Client: How does an antibody cover a site where exposed tryptophan, proline and leucine sit among charges of both signs? My target is a NIPSNAP family containing protein from Micromonospora.

Target: MRTVQIRTYSVRKGRLDEWVQAWRTLVVPLRREFGFEVHGSWVDRERDAHVWVISYDGDQSFEEANAAYWASPQRKQLGLDPGEFLVGEEVRTVEQVL

Starting antibody Fv: VH: EVQLVQSGAEVKKPGASVKVSCKASGYTFTDFYMHWVRQAPGQGLEWIGYINPKYGETTYRRKFQGRVTMTADTSTSTVYMELSSLRSEDTAVYYCAREIEGTFYRSLEYWGQGTLVTVSS VL: DVQVTQSPSSLSASVGDRVTITCRSSQSTLKPDFPYYTSWYLHKPGKAPQLLIYENSERASGVPDRFSGSGSGTDFTLTISSLQPEDFATYYCQQANFLGSTFGQGTKVEIK

Predicted starting complex, target first:
């Protein structure tokens, strides 16, 4: 069963472009290697927000697949600490209607 | 050898401010976040927040937001925590603590000796 | 903010006993996008806390192998396989991600 999430990150003032570049270059390819799909990504510069849409349609639940991604040696090897860039997150599990 | 040496005990009246220092040595100061944790008498540990000394960026527990300010001086490898509008319940031992290497899981490997702050009228 | 409860609040045990301390969070640590991780600390009066376990189950440098951590979801445990006289202390769990940290209220382990 496919699980789709809309993720919104609040980014530290002045760090938005640096974060998005790191996310695009490091996070997206690794997410795809772990079986996730990345459907789109947007920035809201007025609010220093980064929005993206991710899904998983495999044997595990989304939560289990996400935990496996975070526990992986590959994620640790990225050397990317979200706390350097992010001050908040909001996650919504959604159903696609179009 | 990693060492975190804190400033000495402070006695303050309600409504005052206190500024506690934490001098780091034995590692590259800007490579690790520094946290502050306190323990009131007879109570458990309470996390206050952390500072990234490289950029001066901070994250505070919500209850301390607006009363706490953390700063870092890279020339002296020293972190400061200032707590304002002191109340008697702020009486505690205040610890600085450095994160363990190679993680963003906020685990605290090295701790200062603690600074007793007493707030009494 | 994740609320964290330790149990028991205190216990008495003899040298050589197996001791288990539980840390329970108010919601699953797997549910956020950035998961929470559990660390365990030993704290003696007049001394600074000492890290024992990080990343749920990894022993910190110099920590004896009688200390082990386990768990996932909402329940995590610290196990001391054979209690030693120097293990008399208060133990704290900590659950944290980049947004913040919460300590449990502590478990006092009394020898004898």

Consultant: It has to cover the nonpolar surface while leaving charged groups a partner or access to water. Every structure and binding verdict here comes from computation, not experiment. Numbering is sequential along each chain, and residues without a chain label are the target's.

Client: The first round puts phenylalanine in place of light-chain Asp33, in CDR-L1. What happens?

Consultant: Computed binding goes down. The aspartate forms a salt bridge with Arg7 and a hydrogen bond with Tyr9. The ring rests against both, plus Trp52 and Val91, but that apparently fails to repay the lost polar bonds.

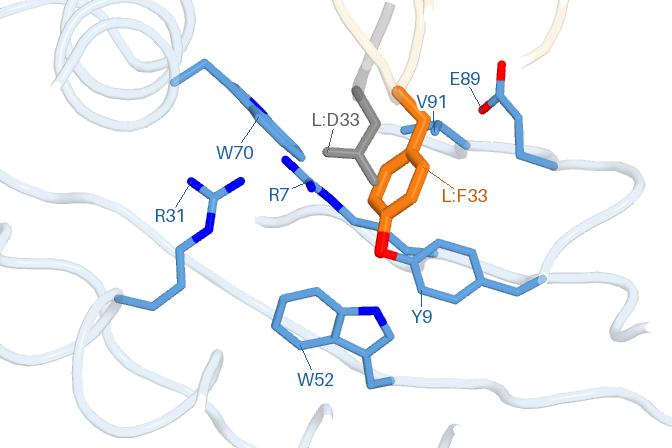
Phenylalanine in place of light-chain Asp33, with the old side chain gray, the new one orange and target residues, including Arg7 and Tyr9, blue. Dashes in these pictures mark polar contacts in a single prediction; some don't hold up in repeat predictions, and the text doesn't count them.

Client: And tryptophan in place of heavy-chain Thr59, in CDR-H2?

Consultant: It is inferior by the score, so the start remains the running best. Threonine hydrogen-bonds to Arg12, whereas tryptophan leans on Val87, and heavy-chain Phe104 loses contact with Leu80. The small polar group probably suits this spot better.

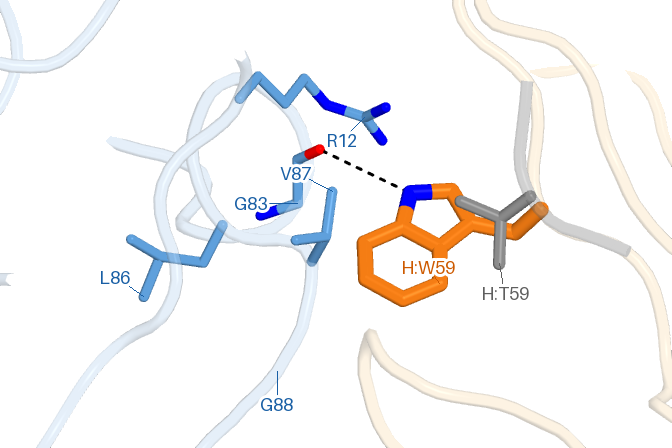
Tryptophan in place of heavy-chain Thr59, near Arg12 and Val87.

Client: What about arginine in place of heavy-chain Tyr55, in the same loop?

Consultant: This is predicted to strengthen binding and is carried forward. Tyrosine lies against Glu84, while arginine lies against Arg15. Two neighbouring positive charges would ordinarily repel, so the contacts do not readily explain the gain.

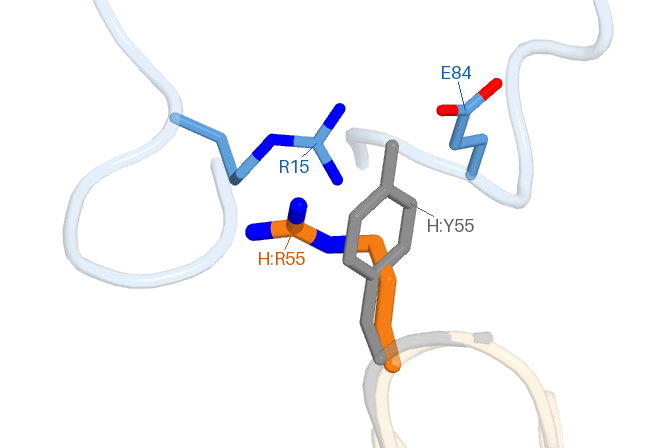
Arginine in place of heavy-chain Tyr55, with Arg15 and Glu84.

Client: Next, phenylalanine in place of both heavy-chain Tyr33 in CDR-H1 and heavy-chain Tyr105 in CDR-H3?

Consultant: Computed binding goes up, and both mutations join the running best. Each removes a hydroxyl. The first ring trades a hydrogen bond to the Glu84 backbone for packing against Asp81, Gly83 and Glu84. The second loses its bond to the Trp70 backbone and only grazes that residue. Heavy-chain Tyr50 also gains a hydrogen bond to the Gly83 backbone. A closer fit there may help, but neither mutation can be credited alone.

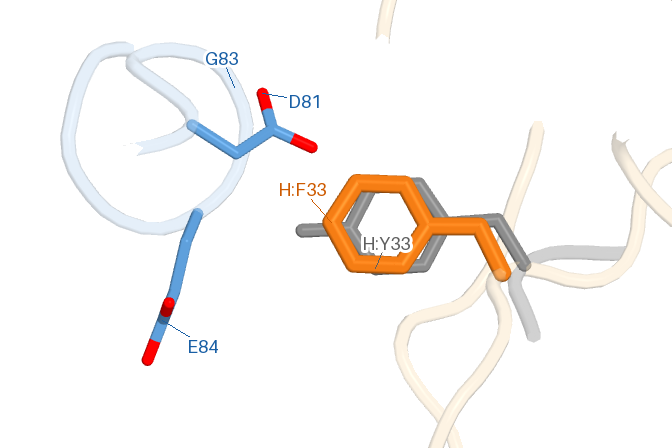
Phenylalanine in place of heavy-chain Tyr33, with Asp81, Gly83 and Glu84.

Client: How does isoleucine in place of heavy-chain Thr103, in CDR-H3, fare?

Consultant: It is about level by the score and is not kept. Threonine has no stable contact, and isoleucine reaches Gly79 and Asp81, so added contact need not bring a gain.

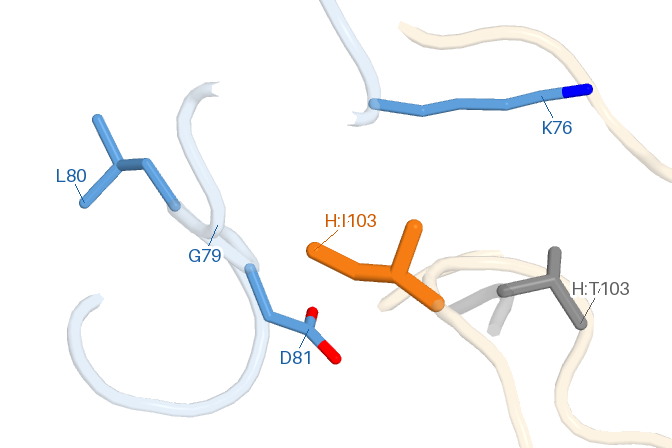
Isoleucine in place of heavy-chain Thr103, near Gly79 and Asp81.

Client: And proline in place of light-chain Phe98, in CDR-L3?

Consultant: That is superior by the score and becomes the running best. Phenylalanine touches Pro82 and Gly83, proline only Pro82. Nearby, heavy-chain Tyr50 settles against Gly83, light-chain Leu99 reaches Glu89, and heavy-chain Phe104 exchanges Pro82 for Gly79. The compact ring may let its neighbours sit better.

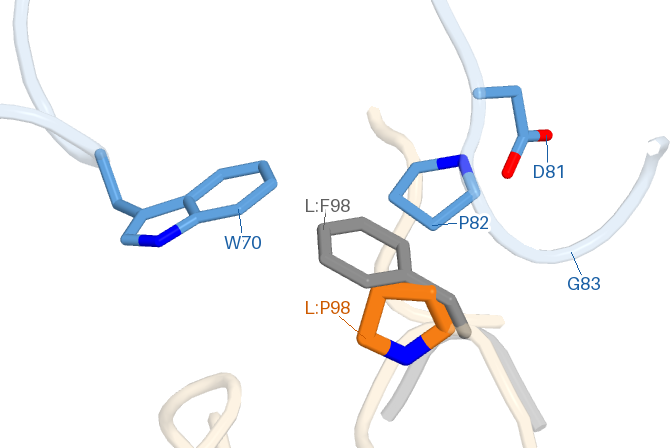
Proline in place of light-chain Phe98, with Pro82 and Gly83.

Client: What of tyrosine in place of heavy-chain Phe33, together with valine in place of light-chain Leu99 in CDR-L3?

Consultant: The predicted effect is negative, and both are dropped. Tyrosine regains its bond to the Glu84 backbone, but it and heavy-chain Tyr50 stop packing against Gly83. The shorter valine keeps Leu86 and meets Val87 instead of Gly88 and Glu89. Either loss of packing could be responsible.

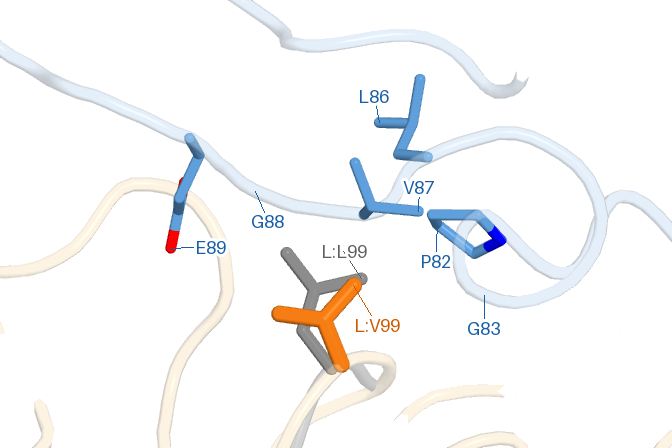
Valine in place of light-chain Leu99, near Leu86, Val87, Gly88 and Glu89.

Client: Suppose we have aspartate in place of heavy-chain Glu57 in CDR-H2, and glycine in place of light-chain Pro32 in CDR-L1?

Consultant: Computed binding hardly moves, so the running best stands. The shorter acid preserves the Arg15 salt bridge and the Arg12 contact. Glycine gives up proline's packing against Gln5, Phe62 and Glu63 and its backbone bond to Arg7, at no evident net cost.

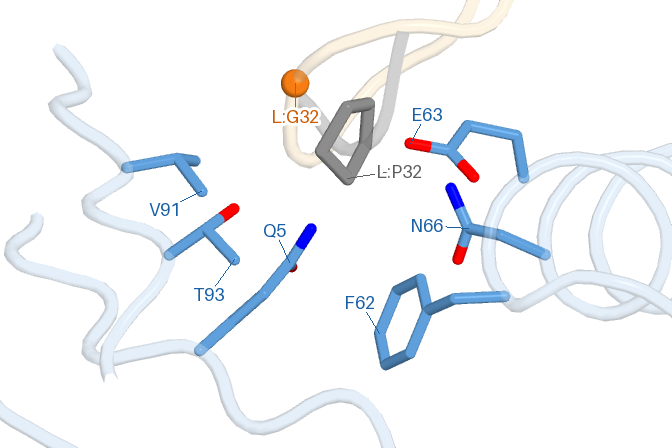
Glycine in place of light-chain Pro32, with Gln5, Phe62 and Glu63.

Client: What does methionine in place of light-chain Asp33 do?

Consultant: The predicted effect is neutral, and aspartate stays. In the running best, that aspartate lacks its Arg7 salt bridge and sits near the like-charged Glu89. Methionine keeps the backbone bond to Asn66 and adds packing against Arg7, Tyr9 and Glu90. A flexible chain may fit more easily than phenylalanine, though the two are judged in different backgrounds.

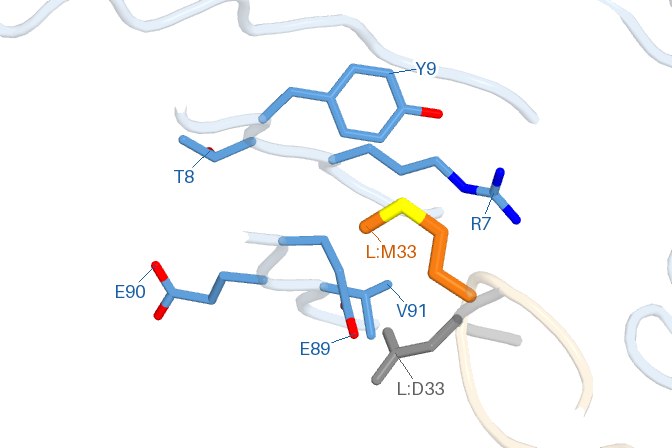
Methionine in place of light-chain Asp33, with Arg7, Tyr9 and Glu89.

Client: And tyrosine in place of light-chain Pro32?

Consultant: It roughly ties by the score and is set aside. Proline's contacts vanish, and tyrosine merely brushes Asn66 and Glu89. A backbone bond from light-chain Asp33 to Trp70 appears, perhaps compensating.

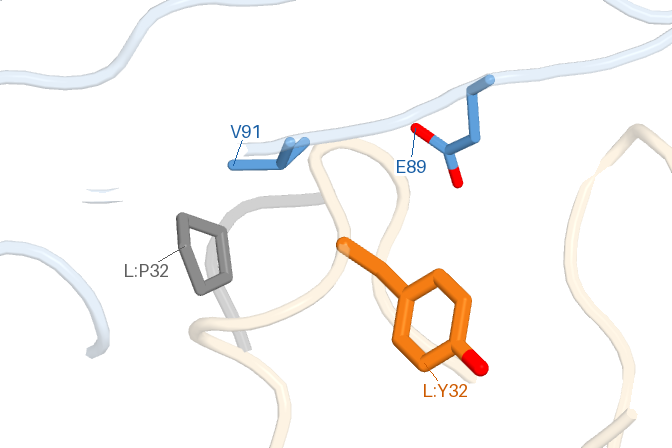
Tyrosine in place of light-chain Pro32, near Glu89 and Val91, with the old binder overlaid on the new pose.

Client: How about leucine in place of light-chain Pro98?

Consultant: The mutation is predicted to weaken binding, so proline stays. Leucine touches Trp70 as well as Pro82, yet heavy-chain Tyr50 loses its packing against Gly83. That packing is also absent with phenylalanine, suggesting that bulk here, or losing proline's constrained backbone, disturbs the neighbouring fit.

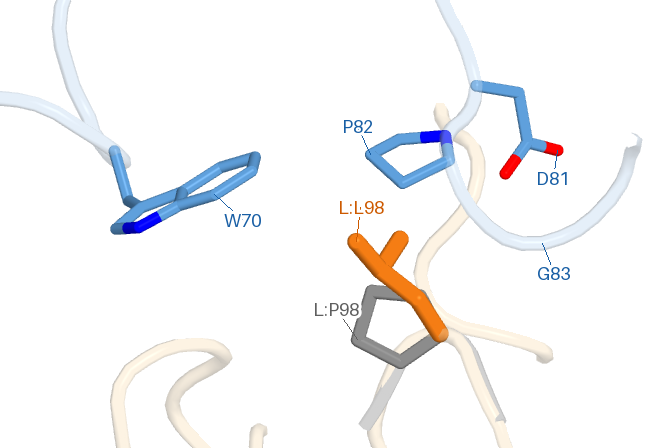
Leucine in place of light-chain Pro98, with Trp70, Pro82 and Gly83.

Client: What follows from aspartate in place of light-chain Pro32?

Consultant: Predicted binding is essentially unchanged, and the mutation is not adopted. A backbone bond to Asn66 replaces proline's contacts, and the new charge near Glu89 seems tolerated.

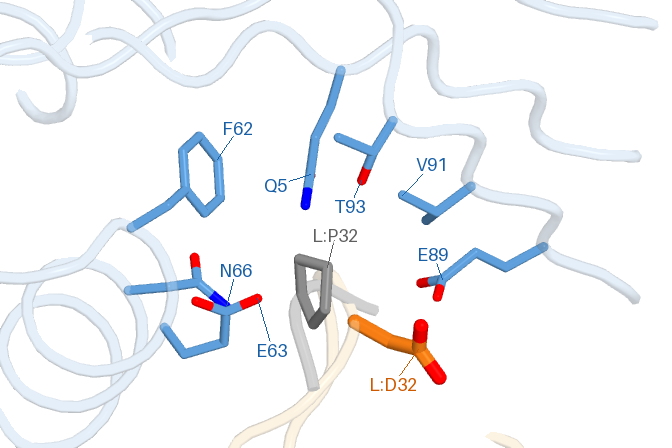
Aspartate in place of light-chain Pro32, near Asn66 and Glu89.

Client: And glycine in place of light-chain Pro32, with proline in place of light-chain Phe34 in the same loop?

Consultant: By the score, the pair about matches the running best and does not replace it. Glycine trades the old contacts for a backbone bond to Asn66. The new proline retains phenylalanine's contacts with Trp70 and Pro82 but loses Tyr9, Leu86 and Glu89. Gains elsewhere may offset this: heavy-chain Phe104 meets Pro82, and light-chain Leu30 meets Glu63.

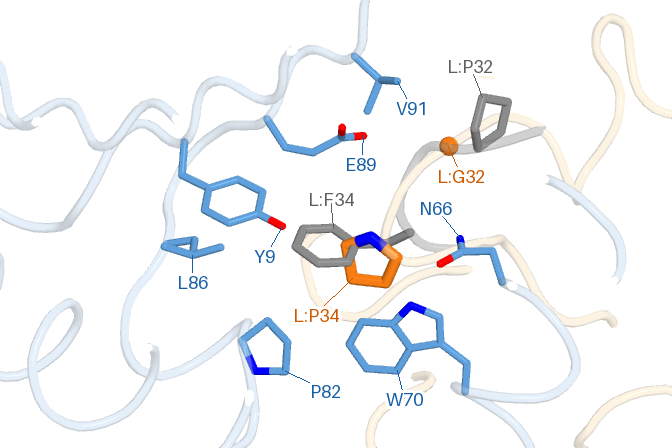
Glycine in place of light-chain Pro32 and proline in place of light-chain Phe34, with Asn66, Trp70 and Pro82.

Client: What about histidine in place of heavy-chain Phe32 in CDR-H1, with aspartate in place of heavy-chain Glu57?

Consultant: Computed binding holds about steady, and neither is kept. Neither phenylalanine nor histidine engages the target consistently, and the shorter acid again pairs with Arg15.

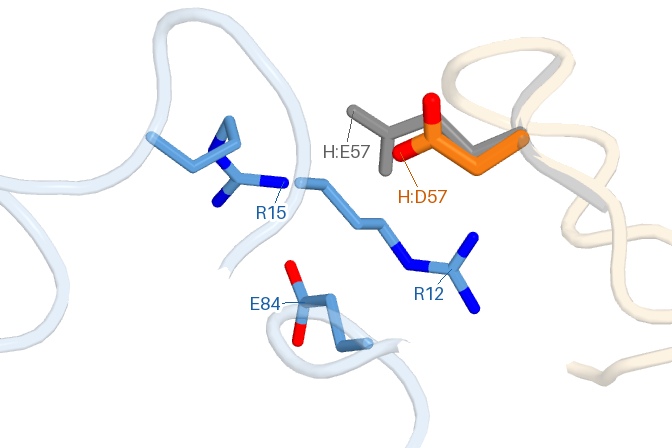
Aspartate in place of heavy-chain Glu57, with Arg12 and Arg15.

Client: And glycine in place of light-chain Pro32 on its own?

Consultant: Little change is predicted, so proline remains. Glycine only skims Arg7, Asn66 and Val91, which suggests that proline's fuller contacts contribute little.

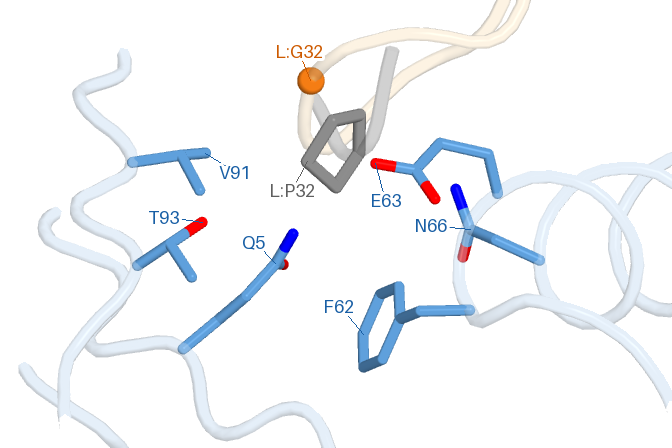
Glycine in place of light-chain Pro32, with Phe62, Asn66 and Val91.

Client: What does tryptophan in place of light-chain Tyr37, in CDR-L1, bring?

Consultant: There is no clear change in computed binding, and tyrosine stays. The larger ring turns glancing contacts with Trp70 and Ala71 into real packing, without apparent benefit.

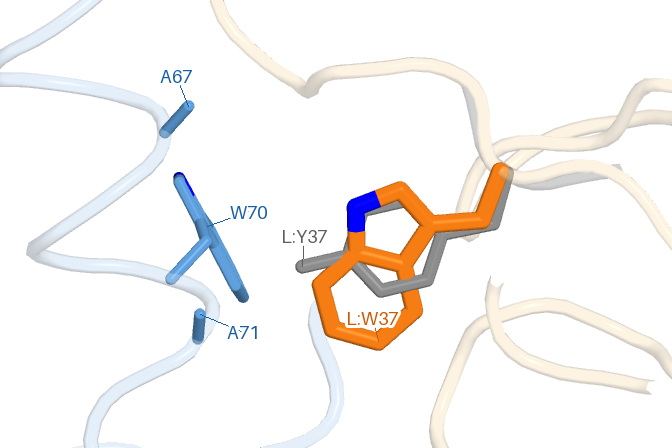
Tryptophan in place of light-chain Tyr37, with Ala67, Trp70 and Ala71.

Client: Which design ranks highest overall?

Consultant: The one with heavy-chain Phe33, Arg55 and Phe105 and light-chain Pro98. It is far superior to the start by the score, and its interface is predicted with confidence.

Its sequence: VH: EVQLVQSGAEVKKPGASVKVSCKASGYTFTDFFMHWVRQAPGQGLEWIGYINPKRGETTYRRKFQGRVTMTADTSTSTVYMELSSLRSEDTAVYYCAREIEGTFFRSLEYWGQGTLVTVSS VL: DVQVTQSPSSLSASVGDRVTITCRSSQSTLKPDFPYYTSWYLHKPGKAPQLLIYENSERASGVPDRFSGSGSGTDFTLTISSLQPEDFATYYCQQANPLGSTFGQGTKVEIK

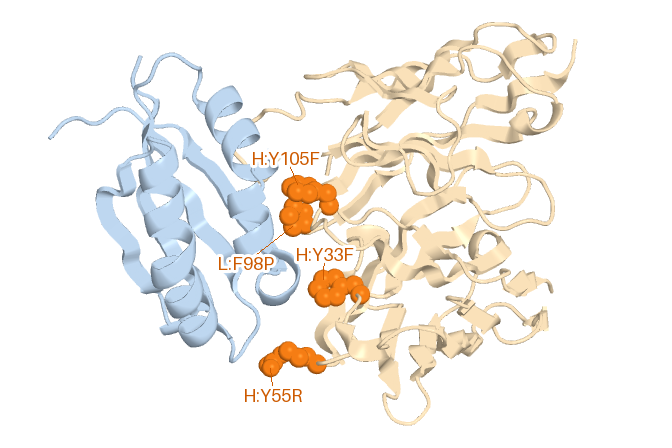
The whole final complex, with the target pale blue, the binder pale orange and side chains that differ from the start as orange spheres.

Client: So what does this target want from a binder?

Consultant: The predictions favor a close nonpolar fit along Pro82 to Glu89, with compact proline at light-chain 98, leucine at light-chain 99 and phenylalanine at heavy-chain 33. The latter two, like heavy-chain Phe105 beside Trp70, are supported only by paired mutations.

Around that patch, they favor polar partners: a small hydrogen-bonding residue at heavy-chain 59 for Arg12, either acid at heavy-chain 57 for Arg15 and, for unclear reasons, arginine at heavy-chain 55. Heavy-chain Arg106 pairs with Asp81 and light-chain Glu55 with Lys76, though no round tests them. Light-chain 32 accepts very different residues.

They disfavor phenylalanine at light-chain 33, tryptophan at heavy-chain 59, and leucine or phenylalanine at light-chain 98. Extra bulk seems a poor trade when it costs a polar bond or a neighbour's fit.